Designing a minibinder against a Paraburkholderia acetyltransferase

An arginine on a loop of the target, a putative acetyltransferase from Paraburkholderia, meets side chains from two helices of the starting minibinder. The rest of the site includes a second arginine beside it, a patch of aromatic rings, a helix, and a strand whose edge pairs with a strand of the 66-residue binder. All structures, and the effect of every sequence change, are computed predictions rather than measurements.

Target sequence: MSIRPLHPDDAAQLHALRSCPGVMRQNPMRPYPTLQQTQGWLAKLAAPSMAIAALVGDTLVGAADLHPGALRRAHSGWLGISVHDDWQGKGVGTRLMAELIDAADNWYGLRRLELNVFADNHRAIALYHKFGFSHEATLRGAVLRDGMLIDSVFMGRLRAPMGHLQAEIEAAV

Starting binder sequence: MKYLDLGVFYDPDKTPEEKKEIAKEYGRQLDNGEYDIEFSGKLTKASLRQMLADVAEEFEYEIRNR

The predicted pose of the binder on its target:
């Protein structure tokens, strides 16, 4: 498995990834995403935002993105992560998170990371807990999916002054 | 049903004008009690409300300086 920047030429495979039934169920996007939507997303992605692809051979098996805030939120970042349905539970999410966390902490100098996740996405929530995210809010009945109202969870990862928290995490491993 | 999706502010396909208006609308809906939210001790309704105001100001700044 290799990691590289996500490129506009990845649009077809990223569209296929986003169209996986399991991926769609865990995303607030409307059903029936289009290739054109993915092409537009890739064409408009710009610094300071970044996106990475996980590949096995020539196959896109996962993607992740990081979006720093601005002004009074410049210390924060928003992240998103998706893994192809056929590659769930095979360490793809862990590898993508490790790369994003390294970028956020050691190259962007971010102090806070944020994300949404559906409350029944237990695999993703377990992954986020492993990387130091904690629950901050539950929006009850926030999203309609398959005729049912489901909850959305807001999770955050806040770093203490830079060296202290990281050393404590590493010492506990 | 109204959905508070903070990821929308990082969608490159949305204009700064759209993002600003979404942040303002989320703020109004939060103020009006239109969301059913269970907060942890680290995030509060007040701090979420301030975050939405900051997001709206961020996109207003971007609009003014493009």
């Amino acid at each position: 498995m290799s990691i590289r920047p996500l490129h506009p030429d990845d649009a077809a495979q990223l569209h296929a990834l986003r169209s996986c039934p399991g991926v769609m169920r865990q995303n607030p996007m409307r059903p029936y995403p289009t290739l054109q939507q993915t092409q537009g997303w890739l064409a408009k992605l710009a610094a300071p935002s970044m996106a990475i692809a996980a590949l096995v051979g020539d196959t896109l098996v996962g993607a992740a993105d990081l979006h720093p805030g601005a002004l009074r939120r410049a210390h924060s970042g928003w992240l998103g992560i998706s893994v192809h349905d056929d590659w769930q539970g095979k360490g793809v999410g862990t590898r993508l998170m490790a790369e994003l966390i390294d970028a956020a902490d050691n190259w962007y100098g971010l102090r806070r990371l944020e994300l949404n996740v559906f409350a029944d996405n237990h695999r993703a929530i377990a992954l986020y807990h492993k990387f130091g995210f904690s629950h901050e809010a539950t929006l009850r009945g926030a999203v309609l999916r398959d005729g049912m109202l489901i909850d959305s969870v807001f999770m955050g990862r806040l770093r203490a002054p830079m060296g202290h928290l990281q050393a404590e995490i590493e010492a506990a491993v | 049903m109204k959905y508070l999706d903070l990821g929308v502010f990082y969608d490159p396909d949305k204009t700064p004008e759209e993002k600003k208006e979404i942040a303002k609308e989320y703020g109004r809906q939060l103020d009006n009690g239109e969301y059913d939210i269970e907060f942890s001790g680290k995030l509060t309704k007040a701090s979420l409300r301030q975050m939405l105001a900051d997001v709206a100001e961020e996109f207003e700044y971007e609009i003014r300086n493009r």

The first step makes four replacements in the binder: G7→P, I37→V, E38→G and L43→Y. G7 grazes target W78, I37 rests on target L139, E38 pairs its backbone with target T138 and its charge with R140, and L43 lies against target E136 and F154. Once these are introduced, the predicted interaction weakens sharply, and no reliable pose emerges. Proline may disturb the first helix and glycine may loosen the strand, but the effects cannot be separated.

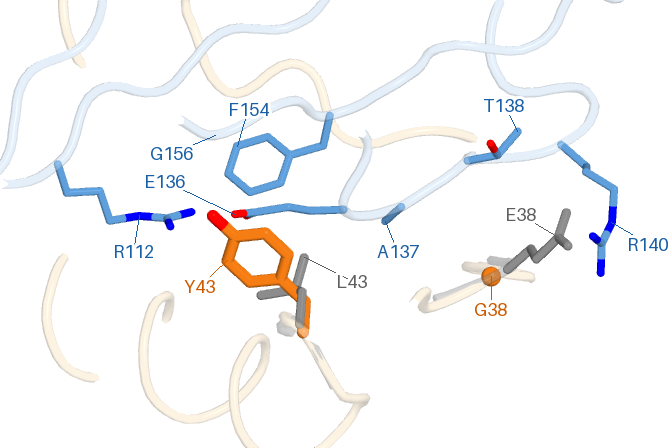
L43→Y and E38→G near target E136, T138, R140 and F154, with old side chains gray, new ones orange and target residues blue. Only one of the repeated predictions is pictured each time, with dashes for its possible hydrogen bonds; the text counts only contacts that most of the models share.

The next step tries P12→W, at a loop proline nestled against target W41, K44 and L45. With tryptophan in place, the binder is predicted to underperform the starting design. The new ring touches only W41. Despite new contacts elsewhere, binder Y10 loses its hydrogen bond to target R73, and binder D13 its salt bridge to target K44. The compact, rigid proline probably positions this stretch better.

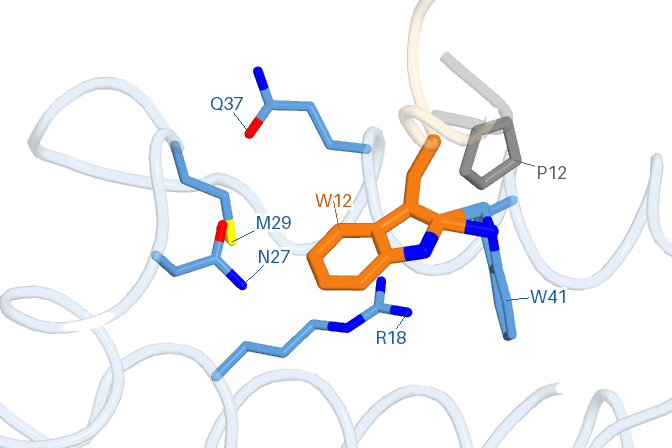
P12→W beside target M29, Q37 and W41.

M1→V, Y3→V, Y10→F and I37→S come together. On the target, M1 touches L149; Y3 touches P28, A142 and V143; Y10 lies on H67 and W78 and hydrogen-bonds to R73; and I37 covers L139. This variant is a far weaker predicted binder than the starting design and cannot be placed with confidence. Losing the Y10 hydroxyl and trimming several nonpolar contacts could both contribute.

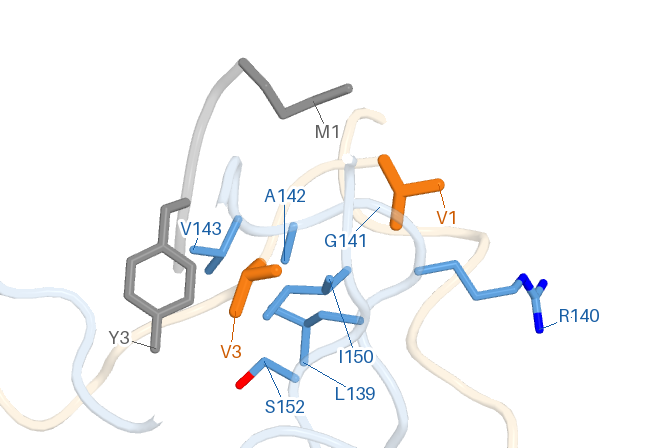
Y3→V and M1→V near target A142 and V143.

Another step replaces four acidic residues: D5→T, D36→E, E38→A and E57→V. D5 brushes target P28 and N116, D36 and E38 form salt bridges with target R140, and E57 forms one with target R72. After these changes, modelled binding falls steeply and the binder's position is uncertain. Removing partners of the arginines is a plausible cause, though no replacement is tested alone.

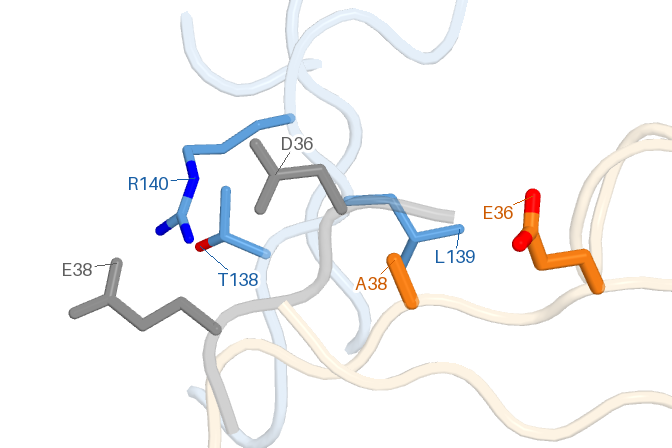
D36→E and E38→A alongside target T138, L139 and R140.

Next come S40→R, M51→L, V55→F and E58→R. S40 hydrogen-bonds to the target backbone at H135 and E136, M51 touches target F154, V55 leans on target R73, and E58 forms a salt bridge with that arginine. With these in place, the binder is expected to fall far behind the starting design, and it has no dependable pose. An arginine facing R73 may be repelled, and phenylalanine may crowd the same spot.

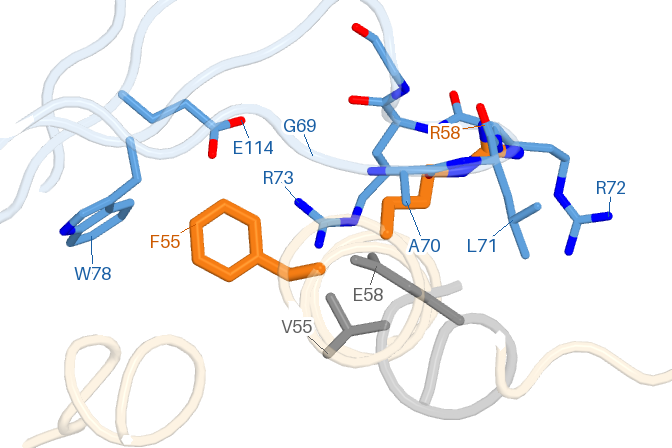
E58→R and V55→F by target A70, L71, R72 and R73.

D5→N turns the acid that brushes target P28 and N116 into an amide of similar size. This variant is a stronger predicted binder and becomes the best design so far. N5 touches those residues just as lightly. Farther away, binder E38 and S40 gain packing against target R140 and H135, and binder K42 gains a hydrogen bond to target S134, while binder F39 eases off target A137. A neutral amide may be cheaper to shield from water than a charge, but the local contacts do not explain the gain.

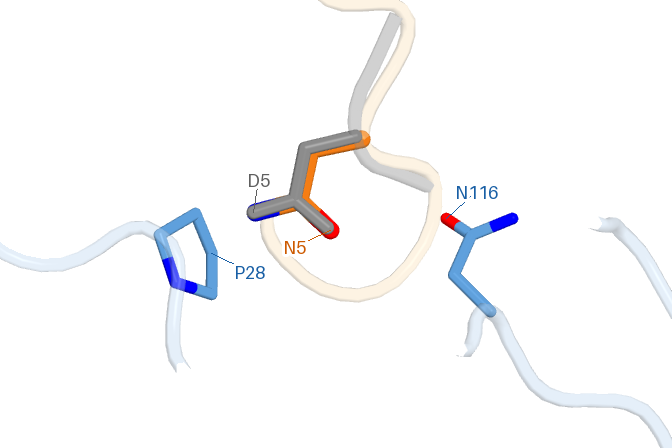
D5→N next to target P28 and N116.

With N5 carried forward, the following step adds G7→Q, D36→L, K42→E and M51→E. G7 skims target W78 and N116, D36 holds target R140 by backbone and charge, K42 bonds to target S134, and M51 rests on target F154. Once these are introduced, the computed interaction weakens greatly, leaving no trustworthy pose. A lost salt bridge, crowding at position 7 and a charge against an aromatic ring are all possible causes.

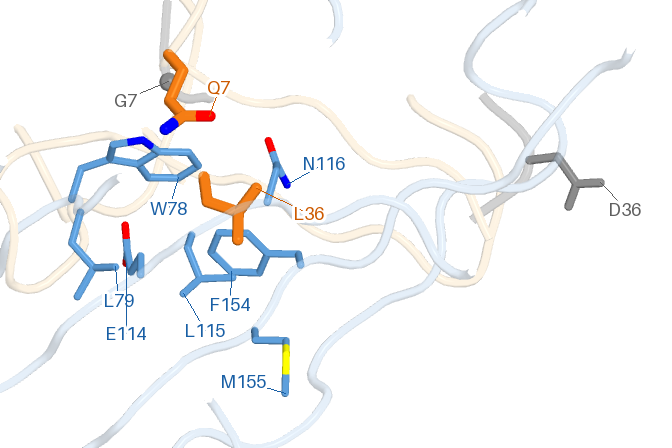
D36→L and G7→Q, shown with target W78, N116 and F154.

M1→V, Y3→E, D13→L and S40→Y alter residues that meet, respectively, target L149, the P28, A142 and V143 cluster, K44, and the strand at H135 and E136. With all four in place, the binder is predicted to trail the best design so far by a wide margin. V1 adds contact with target L144, while E3 loses target P28. L13 lies against target G40, W41 and K44 without a salt bridge, and Y40 keeps the backbone pairing but loses serine's other hydrogen bonds. These polar losses may outweigh the added packing.

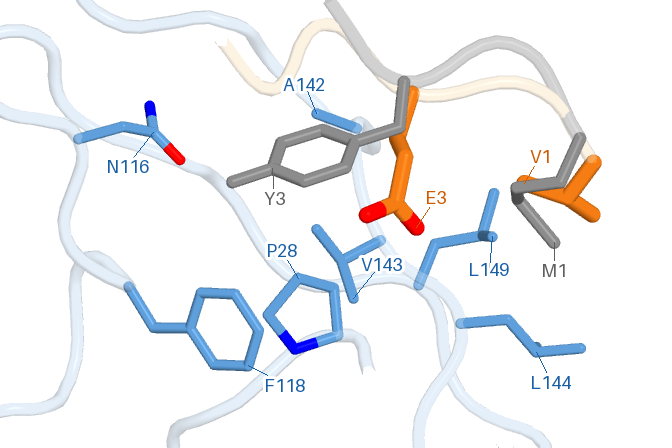
Y3→E and M1→V among target P28, A142, V143, L144 and L149.

K42→D reverses the charge of the loop lysine that bonds to target S134. This variant is a much weaker predicted binder than the best design so far, with no settled pose. The short aspartate may sit poorly near the acidic target E136.

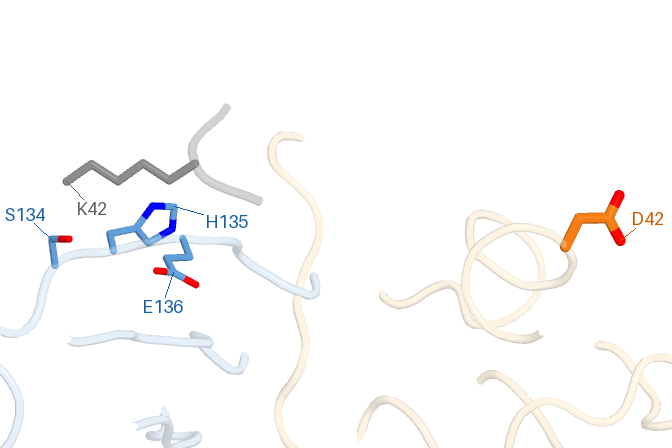
K42→D near target S134, H135 and E136.

D54→E lengthens a helix residue that forms a salt bridge with target R72 and touches R73. Once it is introduced, the predicted interaction weakens. Glutamate keeps the bridge and lies against both arginines, while binder E38 loses its packing against target R140. These small differences do not clearly account for the decline.

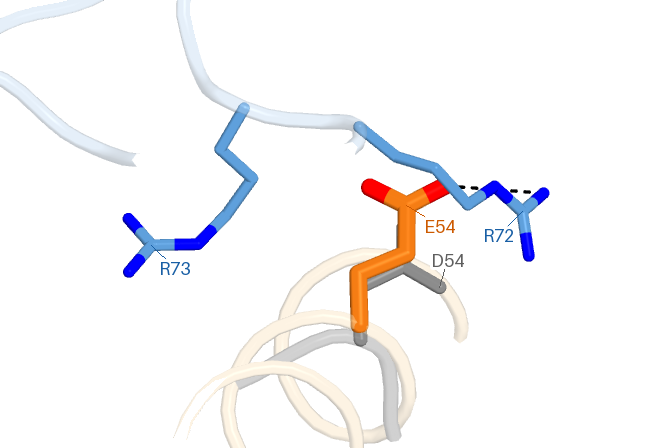
D54→E facing target R72 and R73.

E58→K changes the glutamate that lies along target A70 and L71 and pairs with the charge of R73. With lysine in place, modelled binding drops far below that of the best design so far, and no pose is convincing. The likely reason is that attraction to R73 becomes repulsion, which also fits the earlier step containing E58→R.

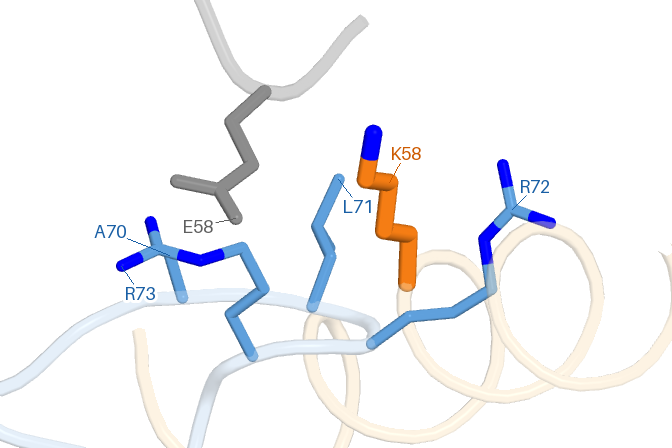
E58→K beside target A70, L71, R72 and R73.

K42→H puts a mostly neutral ring in place of the lysine that reaches target S134. As a variant of the best design so far, it is expected to bind much more weakly, and its placement is unresolved. Charge repulsion cannot readily explain this result. Histidine and aspartate may both lack the reach to make a useful contact here.

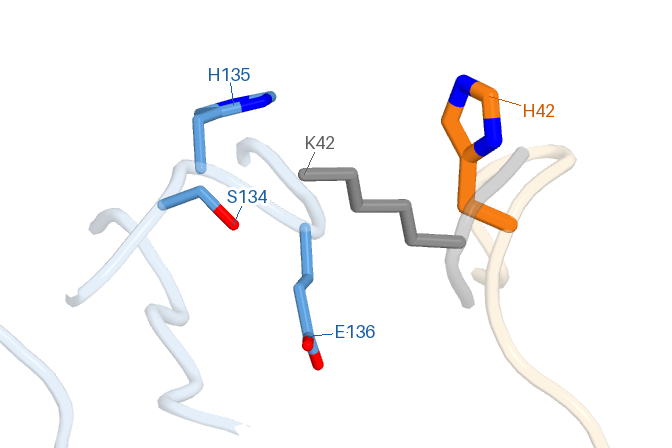
K42→H near target S134, H135 and E136.

F39→Y adds a hydroxyl to a ring on the binder's strand that only skims target E136 and A137. With tyrosine in place, the binder is predicted to roughly match the best design so far, which keeps F39. Y39 makes the same faint contacts, so the hydroxyl probably finds neither a partner nor an obstacle on the target.

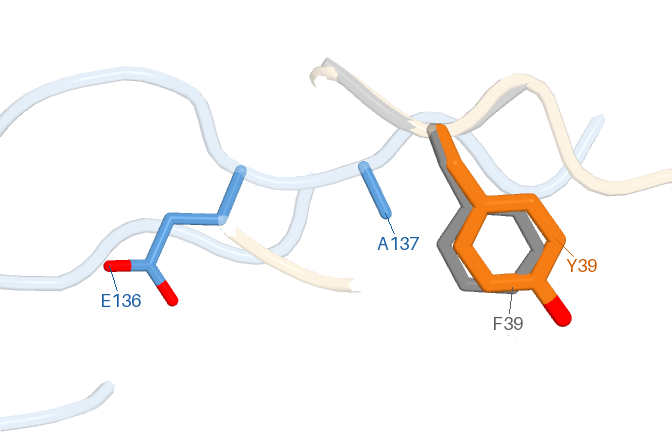
F39→Y beside target E136 and A137.

Y3→E, D13→E, K42→Y and V55→I are then combined. Beforehand, Y3 touches target P28, A142 and V143, D13 pairs with target K44, K42 bonds to target S134, and V55 leans on target R73. Once these are introduced, the predicted interaction strengthens, and all four are carried forward. E13 keeps the salt bridge, settles against target G40 and W41, and hydrogen-bonds to the W41 backbone. Y42 reaches target L158, I55 stays on R73, and E3 only grazes A142. Binder F39 also regains target A137, and binder S40 trades some contacts for another hydrogen bond to target H135. The reach of E13 and Y42 may help, although no single replacement can take the credit. Y3→E also appears in a much poorer variant, a reminder that a group's result says little about each member.

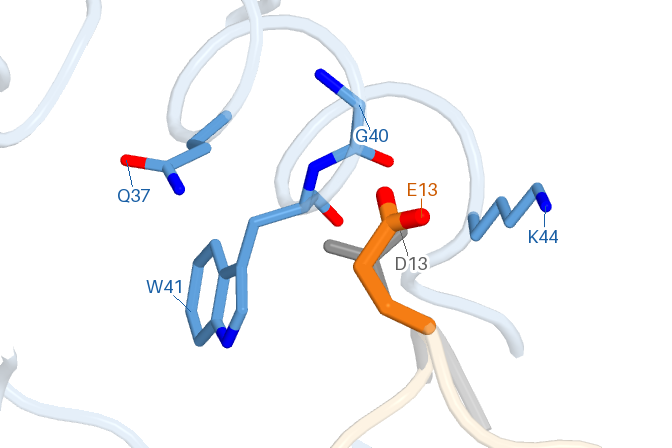
D13→E by target Q37, G40, W41 and K44.

E60→Q removes a charge from the binder's third helix, at a position with no lasting contact with the target. This variant is predicted to bind about as well as the best design so far, and E60 stays. Q60 likewise finds no steady partner, which probably explains the level result. Binder S40 loses its hydrogen bond to the backbone of target H135 at no evident cost.

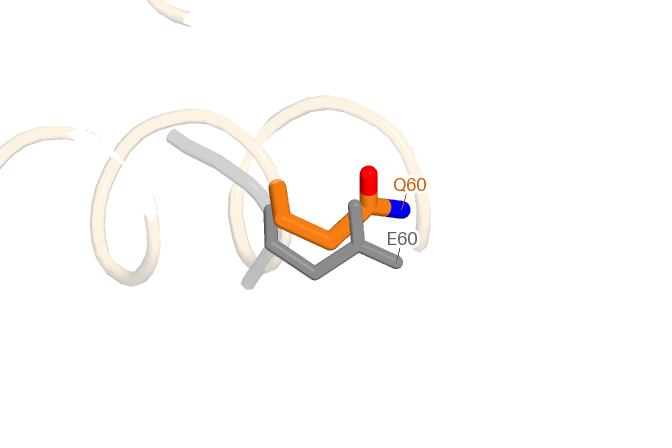
E60→Q, with no target residue close enough to be drawn.

K2→P alters a loop residue near the binder's amino terminus that lightly brushes target A142. Once proline is introduced, the computed interaction is essentially unaltered, and K2 is retained. P2 brushes A142 in the same way, suggesting that the interface depends little on the lysine's charge or flexibility.

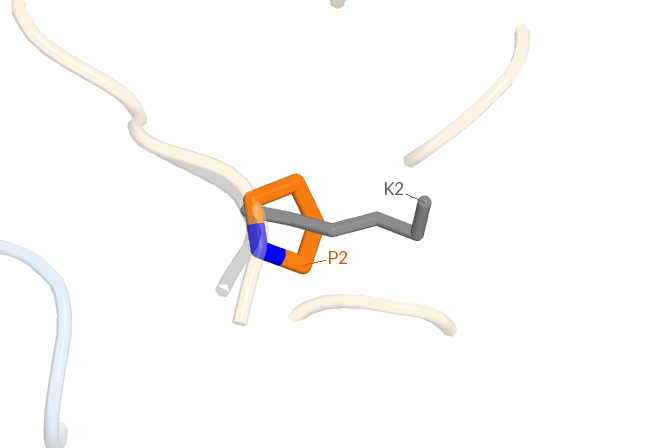
K2→P, with no target residue near enough to appear.

The best design overall carries Y3→E, D5→N, D13→E, K42→Y and V55→I. It is predicted to bind better than the starting design, and its interface is modelled with confidence.

Final binder sequence: MKELNLGVFYDPEKTPEEKKEIAKEYGRQLDNGEYDIEFSGYLTKASLRQMLADIAEEFEYEIRNR

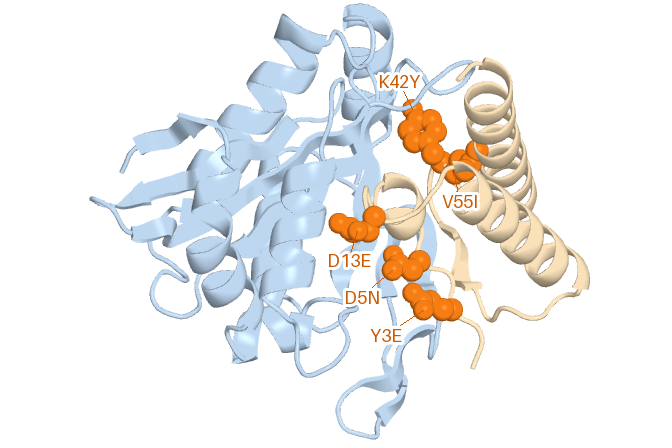
The whole final complex, with the target pale blue, the binder pale orange and the side chains that differ from the start as orange spheres.

The predictions favor a binder that meets this target's positive charges with acids: D54 for target R72, E58 for R73, D36 for R140 and E13 for K44. Length appears to matter as well as charge, since aspartate is preferred at position 54, while the longer glutamate at 13 makes added contacts with the target helix. Binder D36, E38 and S40 pair their backbones with the target's edge from E136 to R140, and the small serine adds hydrogen bonds to target H135.

Nonpolar and aromatic side chains carry most of the rest. Binder L6 and Y10 cover target W78, with Y10 also bonding to R73; L4 and I37 cover target L139; L6 and L43 meet target F154; and I55 lies against R73. The predictions also prefer asparagine to aspartate at binder position 5, a compact proline at 12, and a long side chain such as lysine or tyrosine at 42. Positions 2, 39 and 60 each tolerate the one replacement tried. The clearest things to avoid are a positive charge at 58, aspartate or histidine at 42, and tryptophan at 12. Removing the acids at 36 and 38 or enlarging S40 also looks unfavorable, though that evidence comes only from combined replacements.